Minibinder variants against RepH from Helicobacter pylori

Target sequence: MPKKQPNSAETHSKHDKYNQENAPYKAFGFIIYPESATPNFVEILNENFDGSWALSPLHDKDLNEDGSPKKPHFHAIIVFDKKQRPAAVKKLLKLINQNEKTITYTNNERVKGAYEYFTHQNNPEKAQYNETGIQLFKGFDINDFKSKKELKELELQLISDIEFFIQKQGITEYSDLFFWTMDNQPKWAKLLRQKYTRHITALITSQREKHRR

Starting binder sequence: MALKFSNFGTKANEERNFRLFIRVARKGDEKELEEILAHLEEVKEAHDTPHVNFMIEFAKKQIEALRR

Co-folded model of the target and the binder:
């Protein structure tokens, strides 16, 4: 069977669609139309499956190929704790009065593509949406779908952000930093606990000595 | 338009918002930070929380530092 690597959930091939309909997956994509969705669809989804999910900003500026406006919609990604057959997603969409024909079946690479599609950041010709408009529910974390290389790049970026934070906040006690990160940046706390403790402690000590002068 | 913040009131969204904020602060664009500060002051009228206040104070300190 030919392999396809789609950039978004909407680009699945016909072969992939048949296999998706007959096999279990952990992750699925779908569309929610606010015009027809039950008003409390977020609460319904939060209460009716085991897993996590993410909701895009409202796509209210998208255009069809002919230039006409698309109906306003959300993109959603749902990740079950255990693999599920499509029937589980169809049941959820029925509860919120949404069309099961929008269901896409995903793997880790397609989840990243679908998430990036929420903002259209990789599609500069399309309307652009702010990342801060993405809503994360039930512990959804896009880092669960990143490669080892991407996670290493993120780690280096996070340590650089922490160093900047230490400098600009004038941090002189490691415990002040660490307990702040536990409440405000759990991913920073995890990184500090697992790695870089010695480096960061040295940096803070050096800053404390500089401030005494 | 500078980065706009929404979805306050959940830890996951606030964590993400601060990460995006800190990267803008590292960039050091005074005009962008002034726009973000103005936006956060508006947000504060509806969401007077420690999270929002921390971001406001961080932005003020960074703007002051850039002007020196």
């Amino acid at each position: 069977m030919p392999k396809k690597q789609p950039n978004s959930a909407e680009t699945h091939s016909k072969h992939d669609k048949y296999n998706q309909e007959n096999a279990p997956y952990k992750a699925f994509g779908f569309i929610i139309y606010p015009e027809s969705a039950t008003p409390n669809f977020v609460e319904i989804l939060n209460e009716n499956f085991d897993g996590s999910w993410a909701l895009s900003p409202l796509h209210d500026k998208d255009l069809n190929e002919d230039g006409s406006p698309k109906k306003p919609h959300f993109h959603a990604i749902i990740v079950f704790d255990k693999k599920q057959r499509p029937a589980a997603v169809k049941k959820l969409l029925k509860l919120i009065n949404q069309n099961e024909k929008t269901i896409t079946y995903t793997n880790n690479e397609r989840v990243k593509g679908a998430y990036e599609y929420f903002t259209h950041q990789n599609n500069p010709e399309k309307a652009q949406y702010n990342e801060t408009g993405i809503q994360l529910f039930k512990g959804f974390d896009i880092n669960d779908f990143k490669s080892k290389k991407e996670l290493k790049e993120l780690e280096l970026q996070l340590i650089s952000d922490i160093e900047f934070f230490i400098q600009k906040q004038g941090i002189t006690e490691y415990s002040d930093l660490f307990f702040w990160t536990m409440d405000n940046q759990p991913k920073w706390a995890k990184l500090l606990r697992q790695k870089y403790t010695r480096h960061i402690t040295a940096l803070i000590t050096s800053q404390r000595e500089k401030h005494r002068r | 338009m500078a980065l706009k913040f929404s979805n306050f009131g959940t830890k996951a969204n606030e964590e993400r918002n601060f990460r995006l904020f800190i990267r803008v602060a590292r960039k050091g664009d005074e005009k962008e930070l002034e726009e973000i500060l103005a936006h956060l002051e508006e947000v504060k009228e509806a969401h007077d929380t420690p999270h929002v206040n921390f971001m406001i104070e961080f932005a003020k300190k960074q703007i002051e530092a850039l002007r020196r």

Every structure and binding outcome here comes from a computed prediction, and none is measured.

The first step changes R to K at position 26, in helix 1, and the binder is predicted to bind tighter. Lysine keeps the hydrogen bond to target S160, the salt bridge with D161 and the packing against F164, but no longer presses against S160 and D161. Binder Q62 also comes to rest against target K168. The slimmer side chain may simply fit better, and this variant becomes the working design.

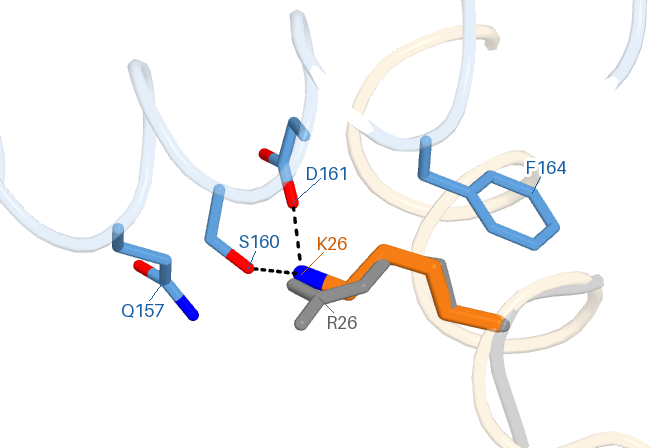
R to K at position 26 near target Q157, S160, D161 and F164, with the old side chain gray, the new one orange and target residues blue. Only one of the repeated predictions is pictured each time, with dashes for its possible hydrogen bonds; the text goes by what most predictions agree on, which may be fewer bonds.

With F to V at position 5 and F to Y at position 58, binding is expected to fall sharply relative to the working design. Binder F5, in the N-terminal loop, lies against target T132, and binder F58, in helix 3, sits among target F164, F165, K168 and Q169. The variant has no reliable bound pose, so the cause is unresolved. Neither substitution is kept.

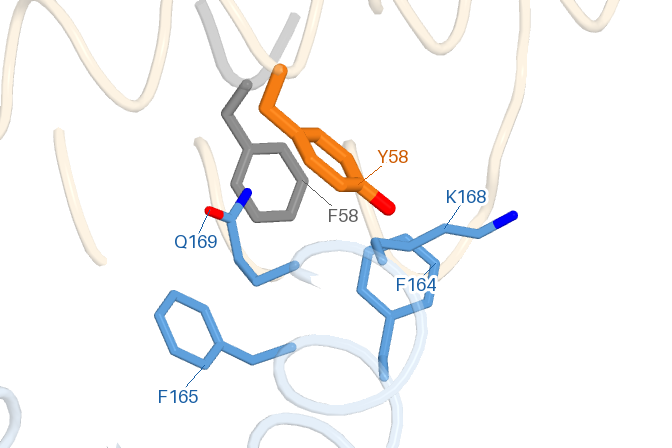
F to Y at position 58, laid onto the earlier pose, with target F164, F165, K168 and Q169.

Checked in silico, N to H at position 7 with N to T at position 17 looks like a downgrade and is dropped. Binder loop residue N7 hydrogen bonds to the target backbone at T132, G133 and I134, whereas histidine lies against target F41, V42, Q135 and F137. In helix 1, threonine only grazes target T132, on which asparagine rests. Binder K4, F5 and S6 also lose that residue, suggesting a displaced loop.

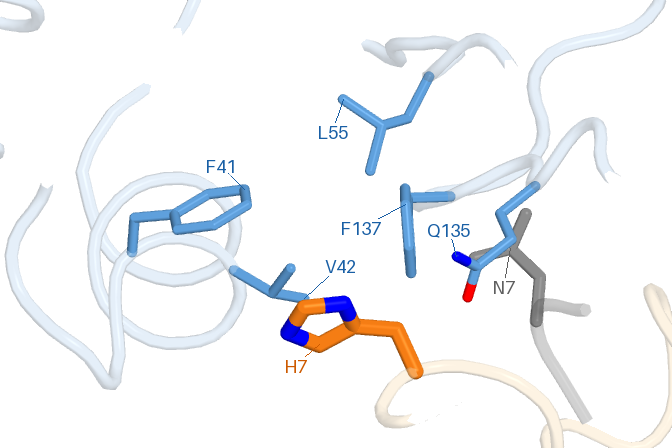
N to H at position 7, with the old binder laid onto the new pose, near target F41, V42, L55, Q135 and F137.

After I to L at position 22 and F to M at position 54, the binder is predicted to bind more loosely. In helix 1, leucine keeps target F164 and W188 but loses D161 and F165. In helix 3, methionine still meets target F165 and W180. Both substitutions remain hydrophobic, so shape may matter at either site. The working design stands.

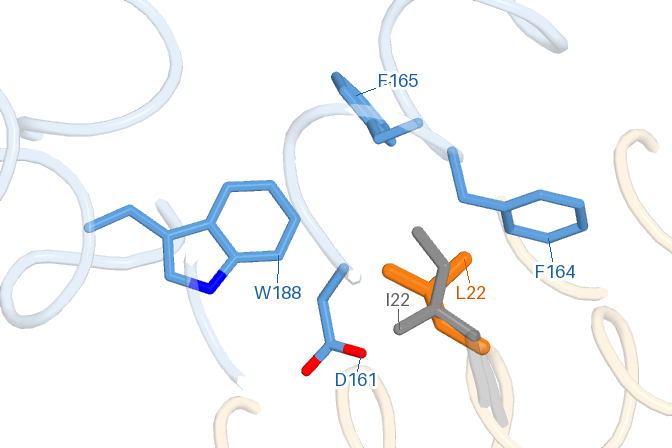
I to L at position 22, with target D161, F164, F165 and W188.

With F to N at position 5 alone, binding is expected to decrease. The ring's contact with target T132 gives way to a faint touch on Q135, and binder S6 and N7 lose hydrogen bonds to the target backbone. Phenylalanine may help seat the loop, and it stays.

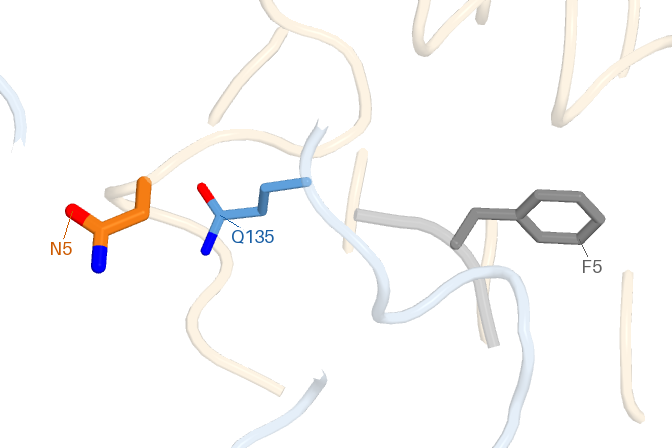
F to N at position 5, with the old binder laid onto the new pose, near target Q135.

In silico, S to E at position 6 with N to D at position 17 looks like an upgrade. Position 6, in the loop, trades a hydrogen bond to the backbone of target T132 for one to N130 and contact with G133. Aspartate rests on target T132 as asparagine does, and binder F54 gains target Q169. The credit cannot be divided, and both substitutions are carried forward.

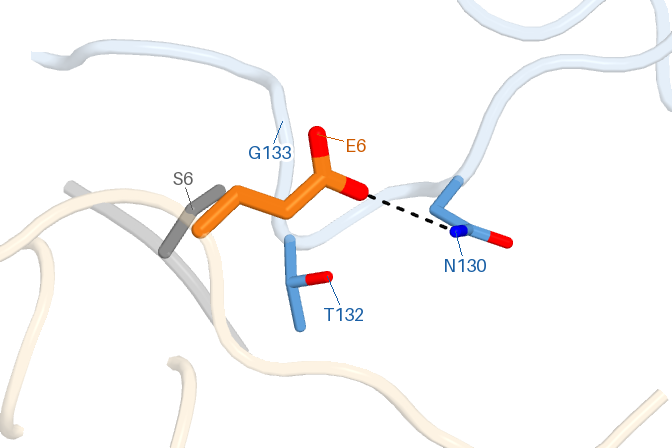
S to E at position 6, with target N130, T132 and G133.

After R to Y at position 16 and L to K at position 20, both in helix 1, the binder is predicted to bind far more loosely. Binder R16 hydrogen bonds to the backbone of target E131 and I134, and binder L20 leans on target E131. The variant cannot be placed reliably and is discarded. Tyrosine probably cannot reproduce arginine's bonds, though lysine may contribute to the loss.

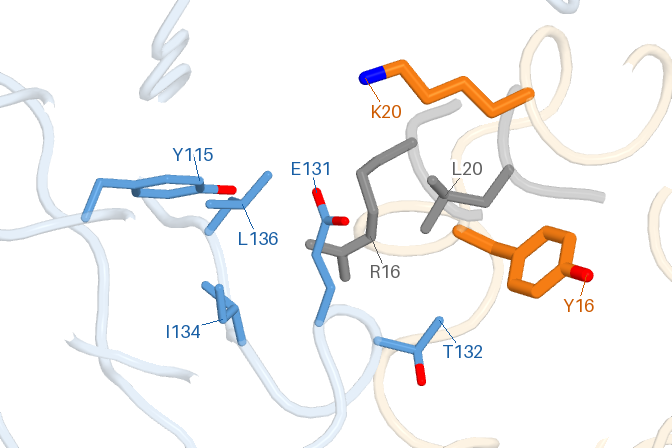
R to Y at position 16 and L to K at position 20, laid onto the earlier pose, with target Y115, E131, T132, I134 and L136.

With D to N at position 17 and Q to S at position 62, binding is expected to decrease. Position 17 still touches target T132. In helix 3, glutamine lies against and hydrogen bonds to target K168, while serine, presumably too short, makes no stable contact. Either substitution could matter, and neither is kept.

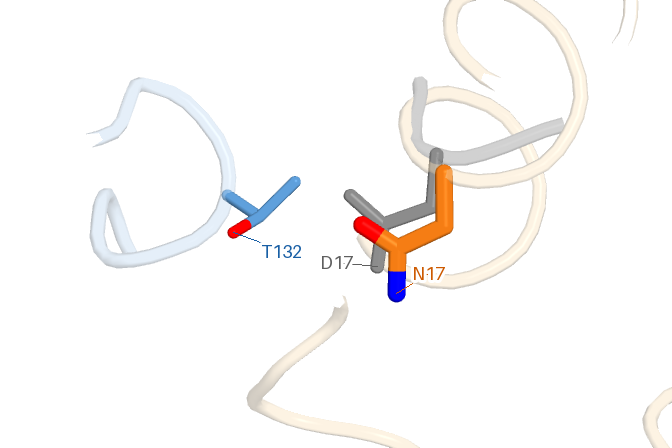
D to N at position 17, with target T132.

Checked in silico, R to K at position 16 with I to R at position 22 looks like a large downgrade, and no dependable pose emerges. Lysine has fewer hydrogen bond donors to offer the backbone of target E131 and I134. Binder I22 touches target D161 beside an aromatic patch, where a long, charged side chain may fit poorly. The pair is dropped.

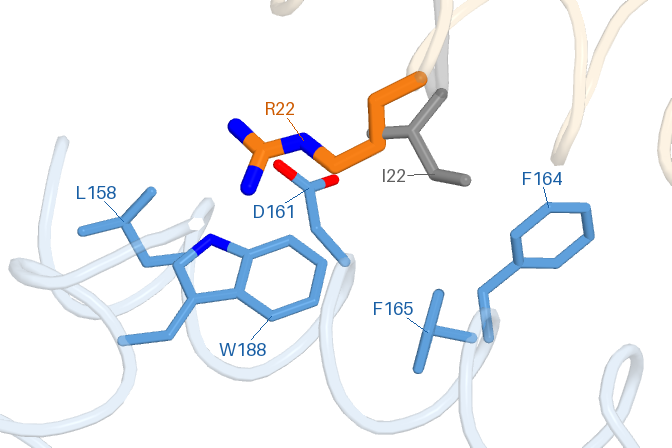
I to R at position 22, laid onto the earlier pose, with target L158, D161, F164, F165 and W188.

After N to M at position 7 and F to P at position 18, the binder is predicted to bind much more loosely, and its placement is uncertain. Methionine cannot make asparagine's hydrogen bonds to the backbone of target T132 and G133. Proline removes the ring lying against target F165, W180 and Q185, and may also distort helix 1. Neither is kept.

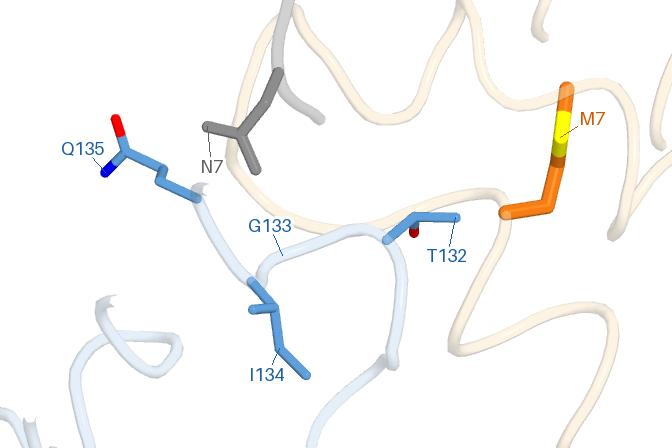
N to M at position 7, laid onto the earlier pose, with target T132, G133, I134 and Q135.

With E to S at position 6 and R to G at position 19, binding is expected to increase. Serine gives up the hydrogen bond to target N130, while the backbone of binder A2 gains one. Glycine removes a positive charge from helix 1 near target K187, which now forms a salt bridge with binder E15. Relief of repulsion is plausible, though this step does not isolate it. Both substitutions enter the working design.

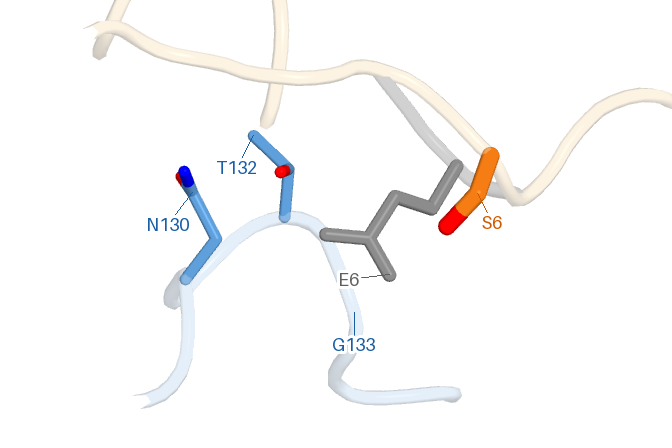
E to S at position 6, with target N130, T132 and G133.

In silico, D to Y at position 17 looks like a large downgrade. Tyrosine still meets target T132, but binder M1 loses target Q128 and N130, and binder A2 loses its hydrogen bond. The bulky ring may disturb the loop's seating, despite new contacts elsewhere. Aspartate stays.

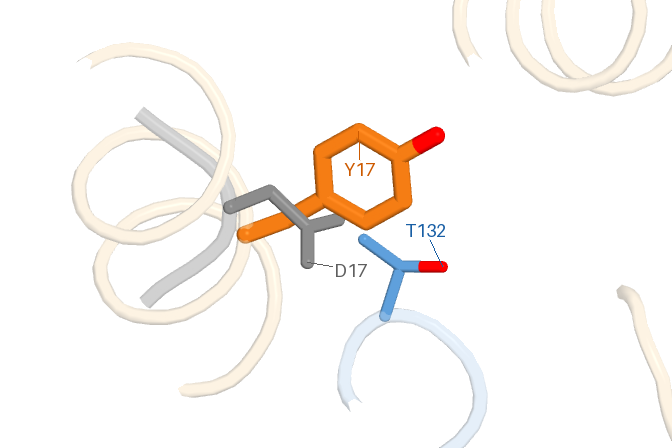
D to Y at position 17, with target T132.

After R to V at position 16 and K to I at position 26, the binder is predicted to bind far more loosely, with no trustworthy pose. These nonpolar side chains cannot replace arginine's bonds to the backbone of target E131, T132 and I134, or lysine's to target S160 and D161. Either loss could be responsible, and both substitutions are dropped.

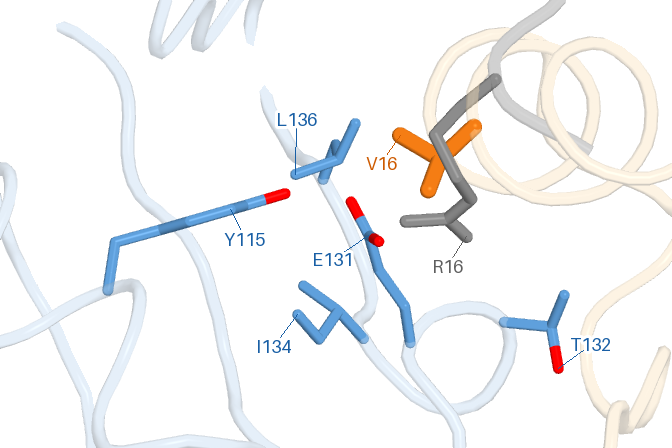
R to V at position 16, laid onto the earlier pose, with target Y115, E131, T132, I134 and L136.

With A to L at position 2, binding is expected to stay about level with the working design. This loop residue bonds to target N130 through its backbone in both versions, which may explain the indifference. Alanine is retained.

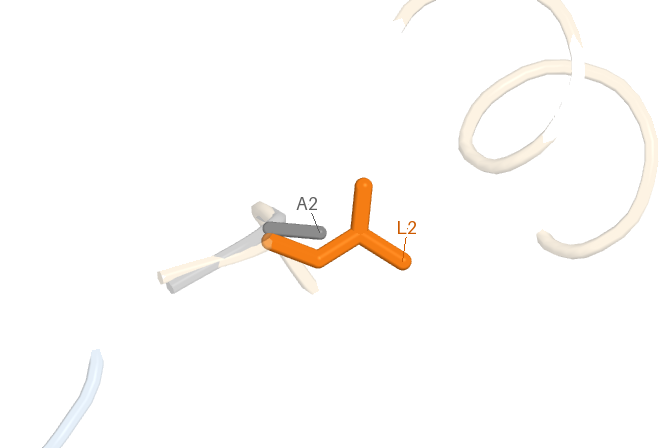
A to L at position 2, with no target residue close enough to draw.

Checked in silico, R to L at position 23 looks like a large downgrade. This helix 1 arginine lies against and hydrogen bonds to target Q157 and forms a salt bridge with target D161. Leucine can make neither polar interaction, which probably explains why the variant has no reliable pose. Arginine stays.

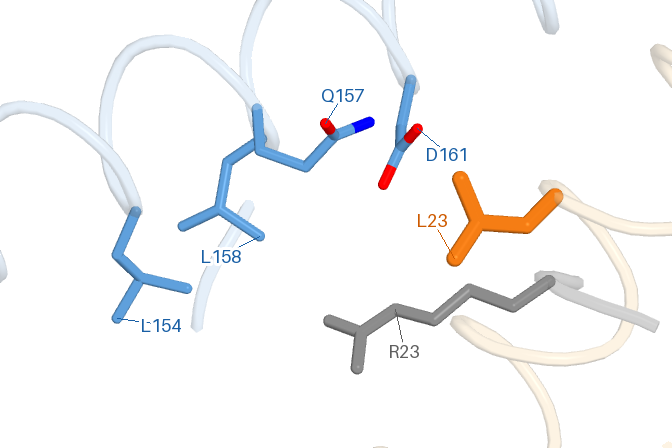
R to L at position 23, with target L154, Q157, L158 and D161.

After D to F at position 17 and K to Q at position 26, the binder is predicted to bind much more loosely. Glutamine hydrogen bonds to target S160 and D161 but forfeits the salt bridge. Phenylalanine still touches target T132, while binder M1, F5 and N7 lose contacts, echoing the loop disturbance with tyrosine. Both substitutions may contribute, and neither is kept.

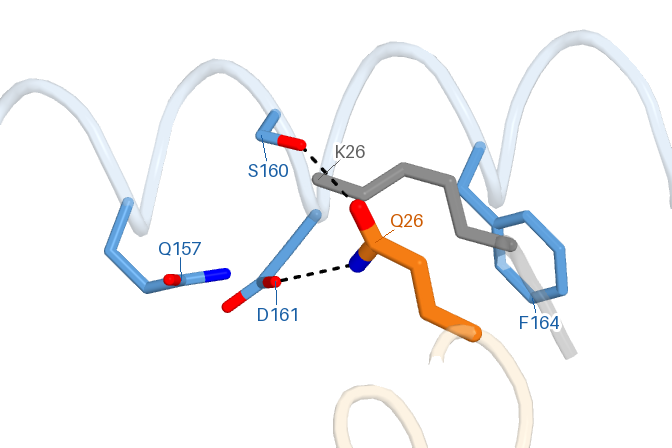
K to Q at position 26, with target Q157, S160, D161 and F164.

With M to W at position 1 and F to Y at position 58, binding is expected to drop steeply. At the start of the loop, tryptophan keeps target Q128 and N130, adding contact with Y129 and a hydrogen bond to N130. Tyrosine loses target K168, and binder Q62 loses target F164 and K168. Both variants carrying this tyrosine fare badly, suggesting an awkward hydroxyl, though it is never tested alone. The pair is dropped.

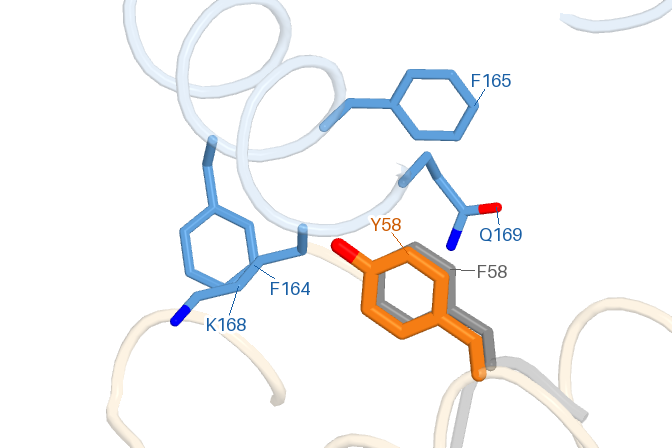
F to Y at position 58, with target F164, F165, K168 and Q169.

The best design overall carries N to D at position 17, R to G at position 19 and R to K at position 26, and is predicted to bind far better than the start, with a confidently modelled interface.

Its sequence: MALKFSNFGTKANEERDFGLFIRVAKKGDEKELEEILAHLEEVKEAHDTPHVNFMIEFAKKQIEALRR

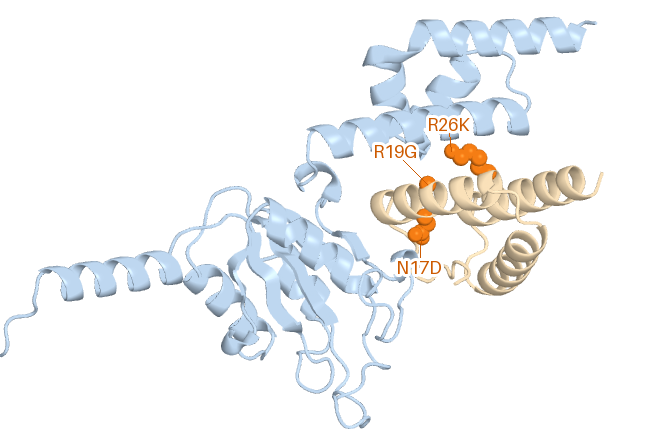
The whole final complex, with the target pale blue, the binder pale orange and side chains that differ from the start as orange spheres.

The predictions favor a binder that covers the target's aromatic patch of F164, F165 and W180 with hydrophobic side chains, here binder F18, I22, F54 and F58. Beside the patch, they favor arginine at binder position 23 and lysine at 26 facing target D161, and a polar side chain at 62 long enough to reach target K168. Along the target backbone from E131 to I134, they favor the hydrogen bond donors of binder R16 and N7, with binder F5 and a small residue such as D17 against target T132.

They disfavor an aromatic ring at binder position 17, leucine at 23 and asparagine at 5. On the weaker evidence of paired substitutions, they also argue against a positive charge at 19 near target K187, tyrosine at 58, proline at 18, and replacing binder N7, R16 or I22.